Q: The target is the SprT-like domain-containing protein from Kurthia: MKKWWSYLIVALIVMNERHFAKRFLRKHYNVDLTVPIYVSTKILREGSLGIFVMKNAYEPSYIAIDASLASSKNRQLFRRVLIHELIHYALFVQQLPFQDDSPLFHKEVIKHGSLLSGQVMIENGHFSLLDEAI

The starting antibody Fv, numbered sequentially along each chain, is: VH: EVKLLESGGGLVQPGGSLKLSCAASGFTFSDYNMNWVRQAPGKGLEWIGEILSDGSYINYTPSLKDKFIISRDNAKNTLYLQMIKVRSEDTALYYCVRFDTNLQLFDSWGQGTLVTVSA VL: QAVVTQESALTTSPGETVTLTCRSSTGAVPYNPYVNWVQEKPDHLFTGLIGGNFKRAPGVPARFSGSLIGDKAALTITGAQTEDEAIYFCALRFNGLTVFGGGTKLTVL

A model of the two together, with the target as the first chain:
Amino acid sequence: MKKWWSYLIVALIVMNERHFAKRFLRKHYNVDLTVPIYVSTKILREGSLGIFVMKNAYEPSYIAIDASLASSKNRQLFRRVLIHELIHYALFVQQLPFQDDSPLFHKEVIKHGSLLSGQVMIENGHFSLLDEAI
Amino acid sequence: EVKLLESGGGLVQPGGSLKLSCAASGFTFSDYNMNWVRQAPGKGLEWIGEILSDGSYINYTPSLKDKFIISRDNAKNTLYLQMIKVRSEDTALYYCVRFDTNLQLFDSWGQGTLVTVSA
Amino acid sequence: QAVVTQESALTTSPGETVTLTCRSSTGAVPYNPYVNWVQEKPDHLFTGLIGGNFKRAPGVPARFSGSLIGDKAALTITGAQTEDEAIYFCALRFNGLTVFGGGTKLTVL
């Protein structure tokens, strides 16, 4: 049975991560965060840990991180996935190449010690990182 | 306060080369994306291109690609524009322009340096 | 490529409200976080006024405001002053390219 404190813990994690996101974007890209950051139970089921969603070709809509990461044990992974989505956001609002396959995005991900697609393994409900093993 | 000072303009023959400089002061140059913009006599403004604050990405107006090379030296607080194989159509005032990403604005402009391409 | 169109000239009087417009050849400007308004005063003195999401730069008088009107971007000067006589450029961004308008010469009185 879930209790009020589990919702409070998730809310505090998201609030703290939103403060980080504002500082990160300002420090590294001089960009304001103008969209919400959500947690969602559906993202992992779609094969991702986070998403950046656009309203159209010019307007950002939101960032979402899978709810399974919104826990104290997965805080480091939450942060790294969030940075990945913040880089998408930052490049998008500057109208720069921003998609996963762009060389600029790949370079920015490495620069900030974030994760590329496919670097996370899931075993028995636990997350582990695949460093660039090869 | 914020100051952008272009230099290196002058008379150049068609087919020649010229390198413009922009000295920046009054702000942390390495925090800002920079742009070059030109204005031909009696004409409006033409965006030449941009360079990110760390120099990692450079983009140009397509028709000017391969004619101009934008670079920056953050240790010297200087933006550069290399012009190659200049033509008479390249006669213009060339402006160094700061872009503030928090405002999404071309907020500070230099006074311009004149390039004259004459046979 | 996209063409950005502005009125070539407008005349107003001190104290009046004047609106300058900025139109894209590619269609409506329904939302553009990169709409810029820049002022040129004599001897090529350029100053950024209004940036993305119609944010006014620090130190720019409150009489300057940006908006969308129909399919165009707009700069409104509410209560124009004689020192507002200048050329005003807009800029839009399309597929990572910045395109300036031709500029509007505003005469005050």
């Amino acid at each position: 049975m879930k209790k009020w404190w589990s919702y409070l813990i998730v809310a505090l994690i998201v609030m703290n991560e939103r403060h980080f996101a504002k500082r990160f974007l300002r420090k590294h890209y001089n960009v304001d965060l103008t969209v919400p950051i959500y947690v969602s139970t559906k993202i992992l089921r779609e094969g991702s840990l986070g998403i950046f969603v656009m309203k159209n070709a010019y307007e950002p809509s939101y960032i979402a991180i899978d709810a399974s990461l919104a826990s104290s044990k997965n805080r480091q992974l939450f942060r790294r996935v969030l940075i990945h989505e913040l880089i998408h956001y930052a490049l998008f609002v500057q109208q720069l190449p921003f998609q996963d396959d762009s060389p600029l995005f790949h370079k920015e991900v490495i620069k900030h010690g974030s994760l590329l697609s496919g670097q996370v393994m899931i075993e028995n409900g636990h997350f582990s990182l695949l460093d660039e093993a090869i | 306060e914020v100051k952008l000072l272009e230099s290196g303009g002058g008379l150049v023959q068609p087919g020649g080369s010229l390198k413009l400089s922009c000295a920046a002061s009054g702000f942390t140059f390495s925090d800002y994306n920079m742009n070059w913009v030109r204005q031909a006599p009696g004409k409006g403004l033409e965006w030449i291109g941009e360079i990110l604050s760390d120099g990692s990405y450079i983009n140009y107006t397509p028709s000017l690609k391969d004619k101009f090379i934008i670079s920056r030296d953050n240790a010297k607080n200087t933006l550069y524009l290399q012009m190659i194989k200049v033509r008479s159509e390249d006669t213009a005032l060339y402006y160094c322009v700061r872009f503030d990403t928090n405002l999404q604005l071309f907020d500070s402009w230099g006074q311009g340096t004149l390039v004259t391409v004459s046979a | 490529q996209a063409v950005v169109t502005q009125e070539s000239a407008l005349t107003t009087s001190p104290g009046e409200t004047v609106t300058l417009t900025c139109r894209s050849s590619t269609g409506a400007v329904p939302y553009n976080p990169y709409v810029n308004w820049v002022q040129e005063k004599p001897d090529h003195l350029f100053t950024g006024l209004i940036g993305g999401n119609f944010k006014r730069a620090p130190g720019v008088p409150a009489r300057f405001s940006g908006s969308l009107i129909g399919d165009k971007a707009a700069l409104t000067i509410t209560g124009a002053q004689t020192e507002d006589e200048a050329i005003y450029f807009c800029a839009l961004r399309f597929n990572g390219l910045t395109v300036f308008g031709g500029g509007t010469k505003l005469t005050v009185l």

A: Every structure and binding effect described here is a computed prediction, not a measurement.

Q: What does heavy-chain Y57→L + light-chain G96→Y do?

A: This mutant is expected to reduce affinity. It removes an aromatic ring from CDR-H2 and adds one to CDR-L3. Neither it nor the starting design settles into a reliable pose, so contacts cannot explain the result. The start remains the incumbent, the best design so far.

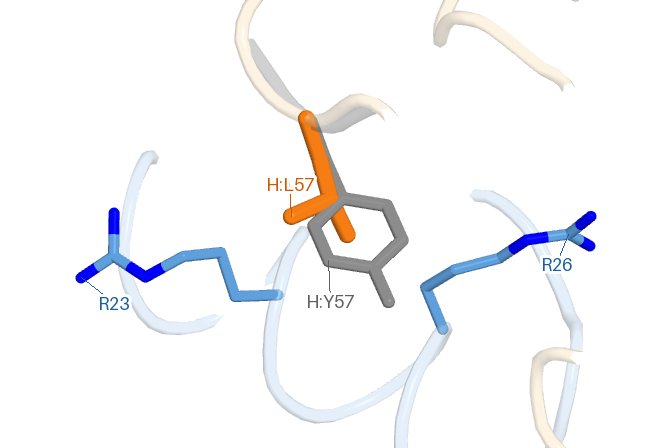
Heavy-chain Y57→L near target R23 and R26, with the old binder superposed on the new pose; the old side chain is gray, the new one orange and the target blue. These views use one predicted model apiece and draw its polar contacts as dashes; some don't hold up in repeat predictions, and the text doesn't count them.

Q: And heavy-chain Y57→W + light-chain R93→Y?

A: Reduced affinity is expected here too. CDR-H2 gets a larger ring and CDR-L3 loses a positive charge, but the binder's placement remains too uncertain to blame either. Both are dropped.

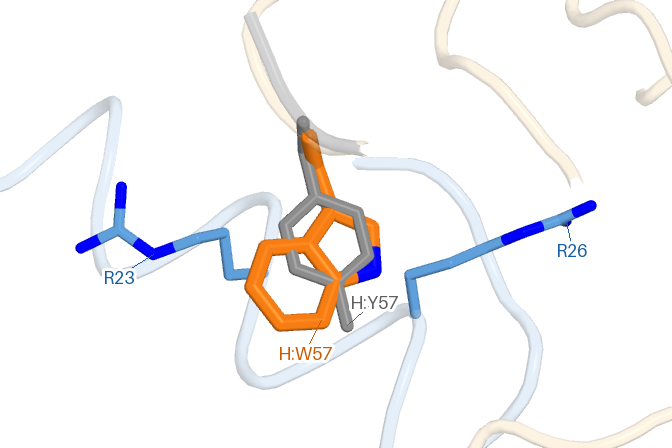
Heavy-chain Y57→W near target R23 and R26, with the old binder superposed on the new pose.

Q: What about light-chain N32→H + K55→Y?

A: The pair is expected to reduce affinity and is discarded. Rings replace a small amide in CDR-L1 and a lysine in CDR-L2, again without a dependable pose to interpret.

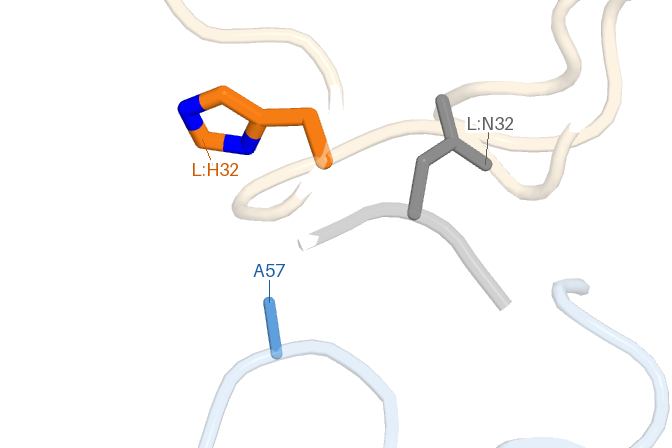
Light-chain N32→H near target A57, with the old binder superposed on the new pose.

Q: How does heavy-chain D31→Q + T101→Q fare?

A: It is expected to enhance affinity and becomes the incumbent. A credible pose now emerges: heavy-chain Q101, in CDR-H3, lies against target loop residue N30 and hydrogen-bonds to it, while heavy-chain Q31, in CDR-H1, grazes target K27 and N30. Glutamine reaches farther than either old residue and both donates and accepts hydrogen bonds, which may suit this polar patch. This mutant cannot separate the two contributions.

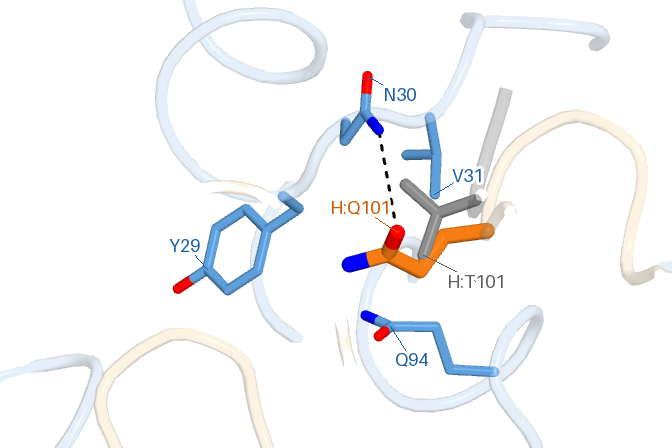
Heavy-chain T101→Q with target Y29, N30, V31 and Q94.

Q: From there, what does heavy-chain L52→A + S56→P do?

A: It is expected to reduce affinity sharply. In the incumbent's CDR-H2, L52 rests on target L96, and S56 brushes the target helix carrying L104, K107 and E108. The mutant has no trustworthy pose. Alanine probably gives up the hydrophobic contact, while proline restricts the backbone and may distort the loop. Either could be responsible, and neither is kept.

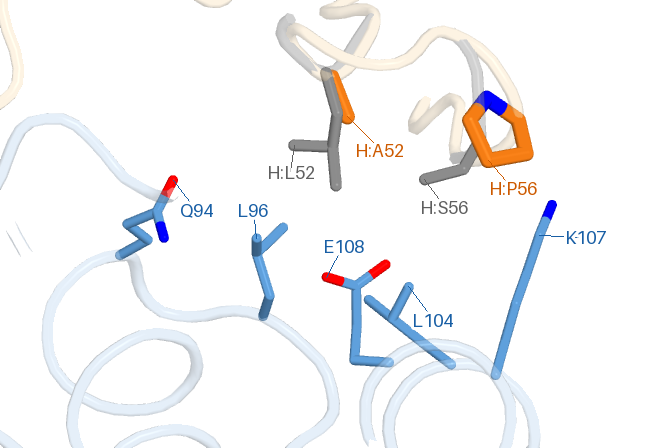
Heavy-chain L52→A + S56→P superposed on the earlier pose, with target Q94, L96, L104, K107 and E108.

Q: What about heavy-chain F99→K + light-chain N32→Q?

A: A large enhancement of affinity is expected, and both replacements join the incumbent. Their own contacts hardly explain it: heavy-chain position 99 has no lasting hold on the target with either residue, and light-chain position 32 leans on target Y58 before and after. Elsewhere, heavy-chain Q101 and Q104 now pack against target Q94, although Q101 loses its hydrogen bond to target N30. An indirect resettling of CDR-H3 is plausible.

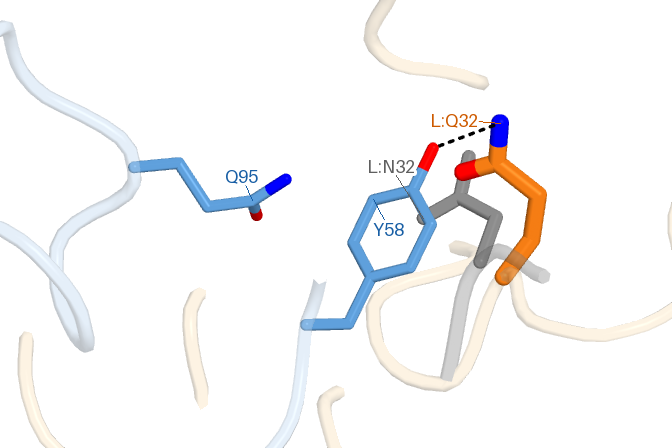
Light-chain N32→Q with target Y58 and Q95.

Q: What does heavy-chain Q104→L do alone?

A: Affinity is expected to stay about the same, so the incumbent stands. The glutamine in CDR-H3 touches target Q94, and the leucine touches Q95 as well. Heavy-chain K99 gains a hydrogen bond to target Q95, but heavy-chain N102 loses one to target D32. The gains and the loss may simply cancel.

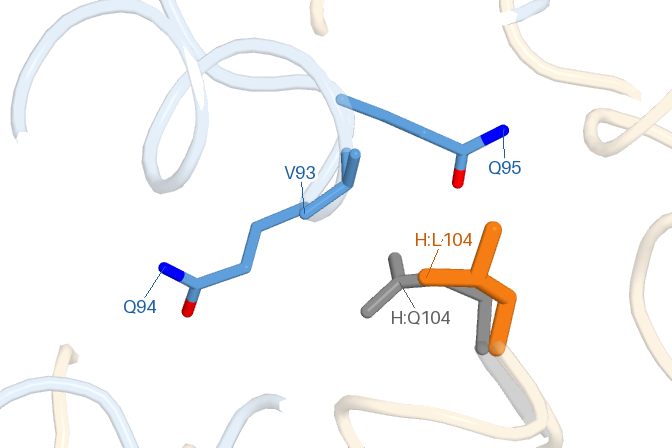
Heavy-chain Q104→L with target V93, Q94 and Q95.

Q: And heavy-chain S53→L?

A: This replacement is expected to enhance affinity and is carried forward. The serine in CDR-H2 makes no consistent contact, whereas leucine reaches H28 and Y29 on a target helix. Covering those rings with a nonpolar side chain is a likely source of the gain. Light-chain Y31 also acquires a backbone hydrogen bond to target Y58, while heavy-chain Y57 slips off target P97.

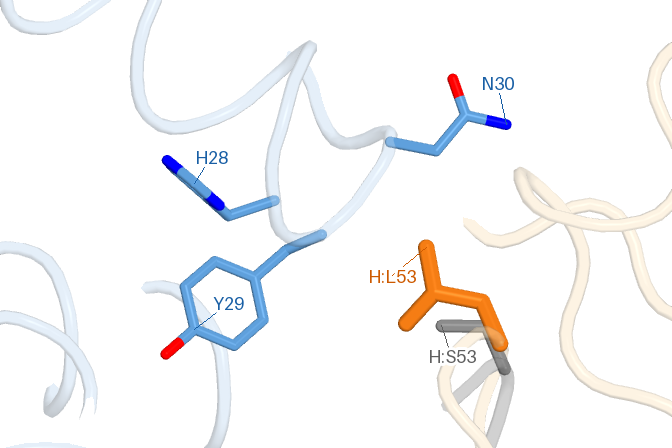
Heavy-chain S53→L with target H28, Y29 and N30.

Q: What follows from heavy-chain L53→I + S56→R?

A: The two are expected to reduce affinity and are set aside. Isoleucine still sits against target H28 and Y29. At heavy-chain position 56, serine's backbone hydrogen bond to target K107 disappears, and arginine presses against target K111, putting positive charges side by side. Light-chain Y31 also loses its hold on target Y58. Repulsion is a reasonable suspect, though isoleucine's different shape could contribute.

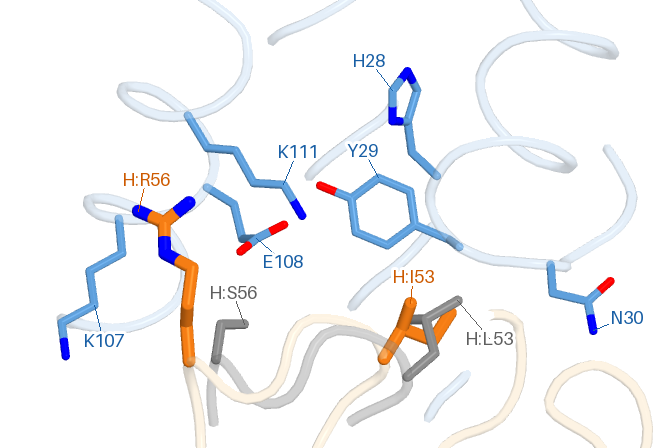
Heavy-chain L53→I + S56→R with target H28, Y29, N30, K107, E108 and K111.

Q: What if heavy-chain Q101→T restores the original residue?

A: The reversion is expected to reduce affinity, so glutamine stays. The contacts give no clear reason: threonine keeps the packing on target N30 and Q94 and adds V31, while heavy-chain S56 gains a hydrogen bond to target E108. The longer amide may fit this polar site better. As a lone replacement, it does show that Q101 matters to the prediction.

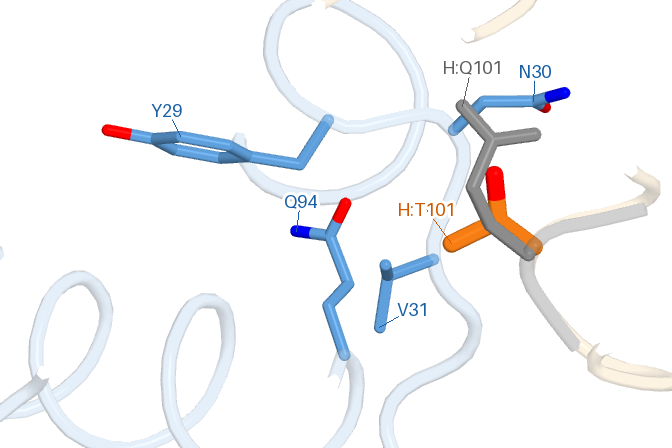
Heavy-chain Q101→T with target Y29, N30, V31 and Q94.

Q: How about heavy-chain Y32→G?

A: A steep reduction in affinity is expected, and the tyrosine is retained. It only skims target N30, yet with glycine its CDR-H1 neighbors lose hydrogen bonds: the Q31 backbone to target N30, and N33 to target Q94. Heavy-chain L53 and Y57 gain packing on target L104 and P97 respectively, and heavy-chain D54 escapes the like charge of target E108, but this does not compensate. The ring probably braces a loop that glycine leaves too flexible.

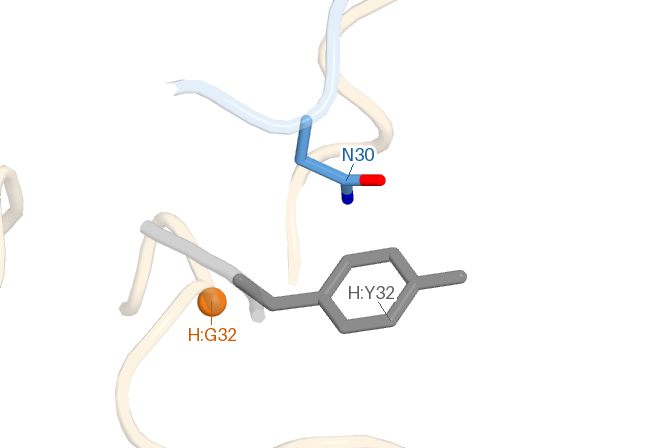
Heavy-chain Y32→G with target N30.

Q: What does heavy-chain L53→I + Y57→Q give?

A: It is expected to reduce affinity greatly and is rejected. The incumbent has L53 against target H28 and Y29, and Y57 against target L104, but the mutant cannot be placed with confidence. Since isoleucine keeps its contacts in the earlier pairing, trading a broad ring for a polar amide beside target L104 seems the likelier cause, though that replacement is not tested alone.

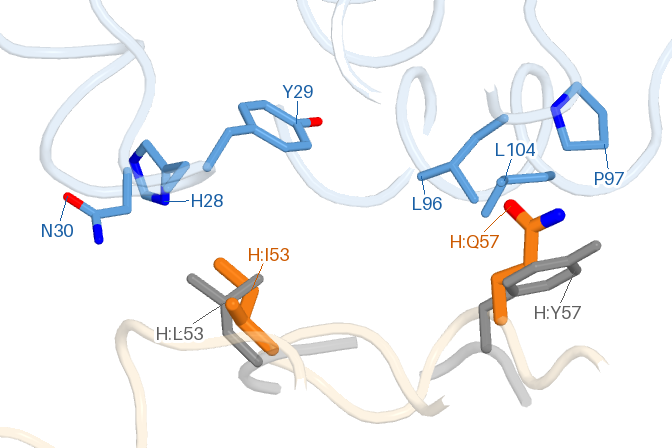
Heavy-chain Y57→Q + L53→I superposed on the earlier pose, with target H28, Y29, N30, L96, P97 and L104.

Q: And light-chain R93→T + G96→R?

A: Here affinity is expected to be reduced by a wide margin, leaving the incumbent in place. In CDR-L3, R93 packs against target Q95 and hydrogen-bonds to its backbone; the shorter threonine keeps only the packing. Light-chain G96 just grazes target Q95, whereas arginine lies on target L96 and P97, a nonpolar surface that presumably suits its charge poorly. Heavy-chain Y57 regains target P97, but heavy-chain Q104 leaves target Q94 and light-chain Y31 loses its hydrogen bond to target Y58.

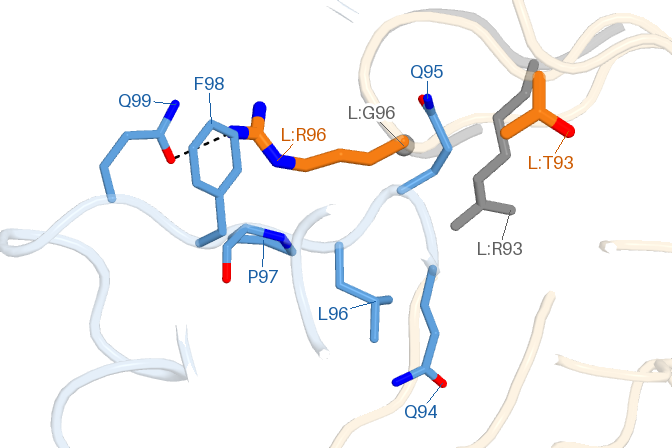
Light-chain G96→R + R93→T with target Q94, Q95, L96, P97, F98 and Q99.

Q: What about heavy-chain Q104→L + light-chain Y31→V?

A: Together they are expected to enhance affinity, giving a new incumbent. Heavy-chain position 104 shifts its packing from target Q94 to Q95. Valine in CDR-L1 gives up the tyrosine's packing and backbone hydrogen bond with target Y58. Heavy-chain N102 exchanges a hydrogen bond to target D32 for one to the backbone of target N30. These trades do not obviously explain the gain. Q104→L alone is neutral on an earlier incumbent, so the benefit could come from the valine or from the combination.

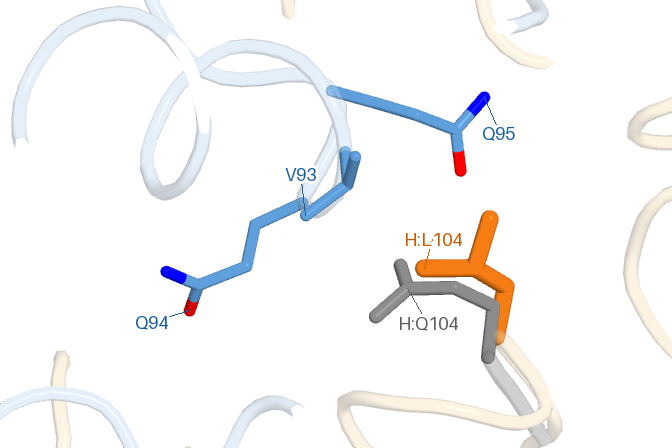
Heavy-chain Q104→L with target V93, Q94 and Q95.

Q: And heavy-chain Q31→S + Q101→T?

A: Shortening both side chains is expected to reduce affinity, so the glutamines remain. Serine preserves the backbone hydrogen bond to target N30 but loses Q31's packing there and its bond to the backbone of target K27. Threonine still touches target Q94, but stops packing on target N30 and bonds to that residue's backbone instead of Y29's. Reach appears to matter, in keeping with the lone Q101→T mutant.

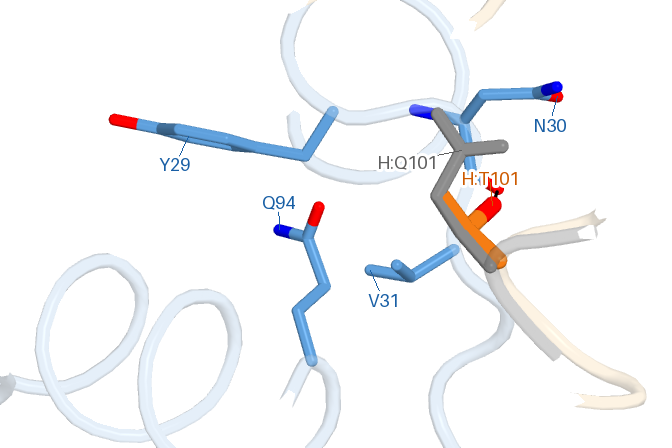
Heavy-chain Q101→T with target Y29, N30, V31 and Q94.

Q: Which design is best overall?

A: It combines heavy-chain D31→Q + S53→L + F99→K + T101→Q + Q104→L with light-chain Y31→V + N32→Q. It has a confidently modelled interface and is expected to enhance affinity greatly over the start. Its sequence is: VH: EVKLLESGGGLVQPGGSLKLSCAASGFTFSQYNMNWVRQAPGKGLEWIGEILLDGSYINYTPSLKDKFIISRDNAKNTLYLQMIKVRSEDTALYYCVRKDQNLLLFDSWGQGTLVTVSA VL: QAVVTQESALTTSPGETVTLTCRSSTGAVPVQPYVNWVQEKPDHLFTGLIGGNFKRAPGVPARFSGSLIGDKAALTITGAQTEDEAIYFCALRFNGLTVFGGGTKLTVL

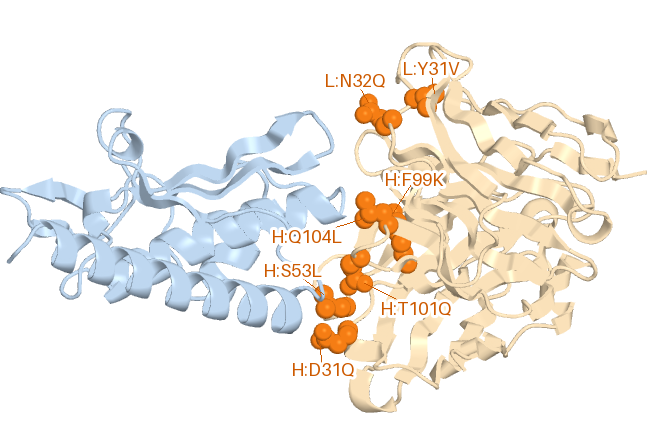
The final complex, with the target pale blue, the binder pale orange and side chains that differ from the start as orange spheres.

Q: What does this target want from a binder?

A: Along target K27 to D32, the predictions favor amides that can hydrogen-bond to the backbone: glutamines at heavy-chain 31 and 101, and asparagine at 102. Heavy-chain N33 bonds to target Q94, with Y32 apparently supporting its loop.

They favor nonpolar cover from CDR-H2, with L53 on target Y29, L52 on target L96, and Y57 across target L96, P97 and L104. In the same loop, the small S56 bonds through its backbone to target K107, and D54 forms a salt bridge with target K111, despite lying near E108.

Target Q95 is held by heavy-chain L104 and light-chain Y34 and R93, whose long side chain reaches its backbone. Light-chain P33 and Y34 cover target Y58. Heavy-chain K99 and light-chain V31 and Q32 come from favored pairs, with their individual roles unresolved.

The predictions disfavor glycine at heavy-chain 32 and threonine at heavy-chain 101. On evidence from paired replacements, they also argue against shrinking heavy-chain L52 or light-chain R93, replacing heavy-chain Y57, putting proline at heavy-chain 56, and bringing positive charge against target K111, L96 or P97.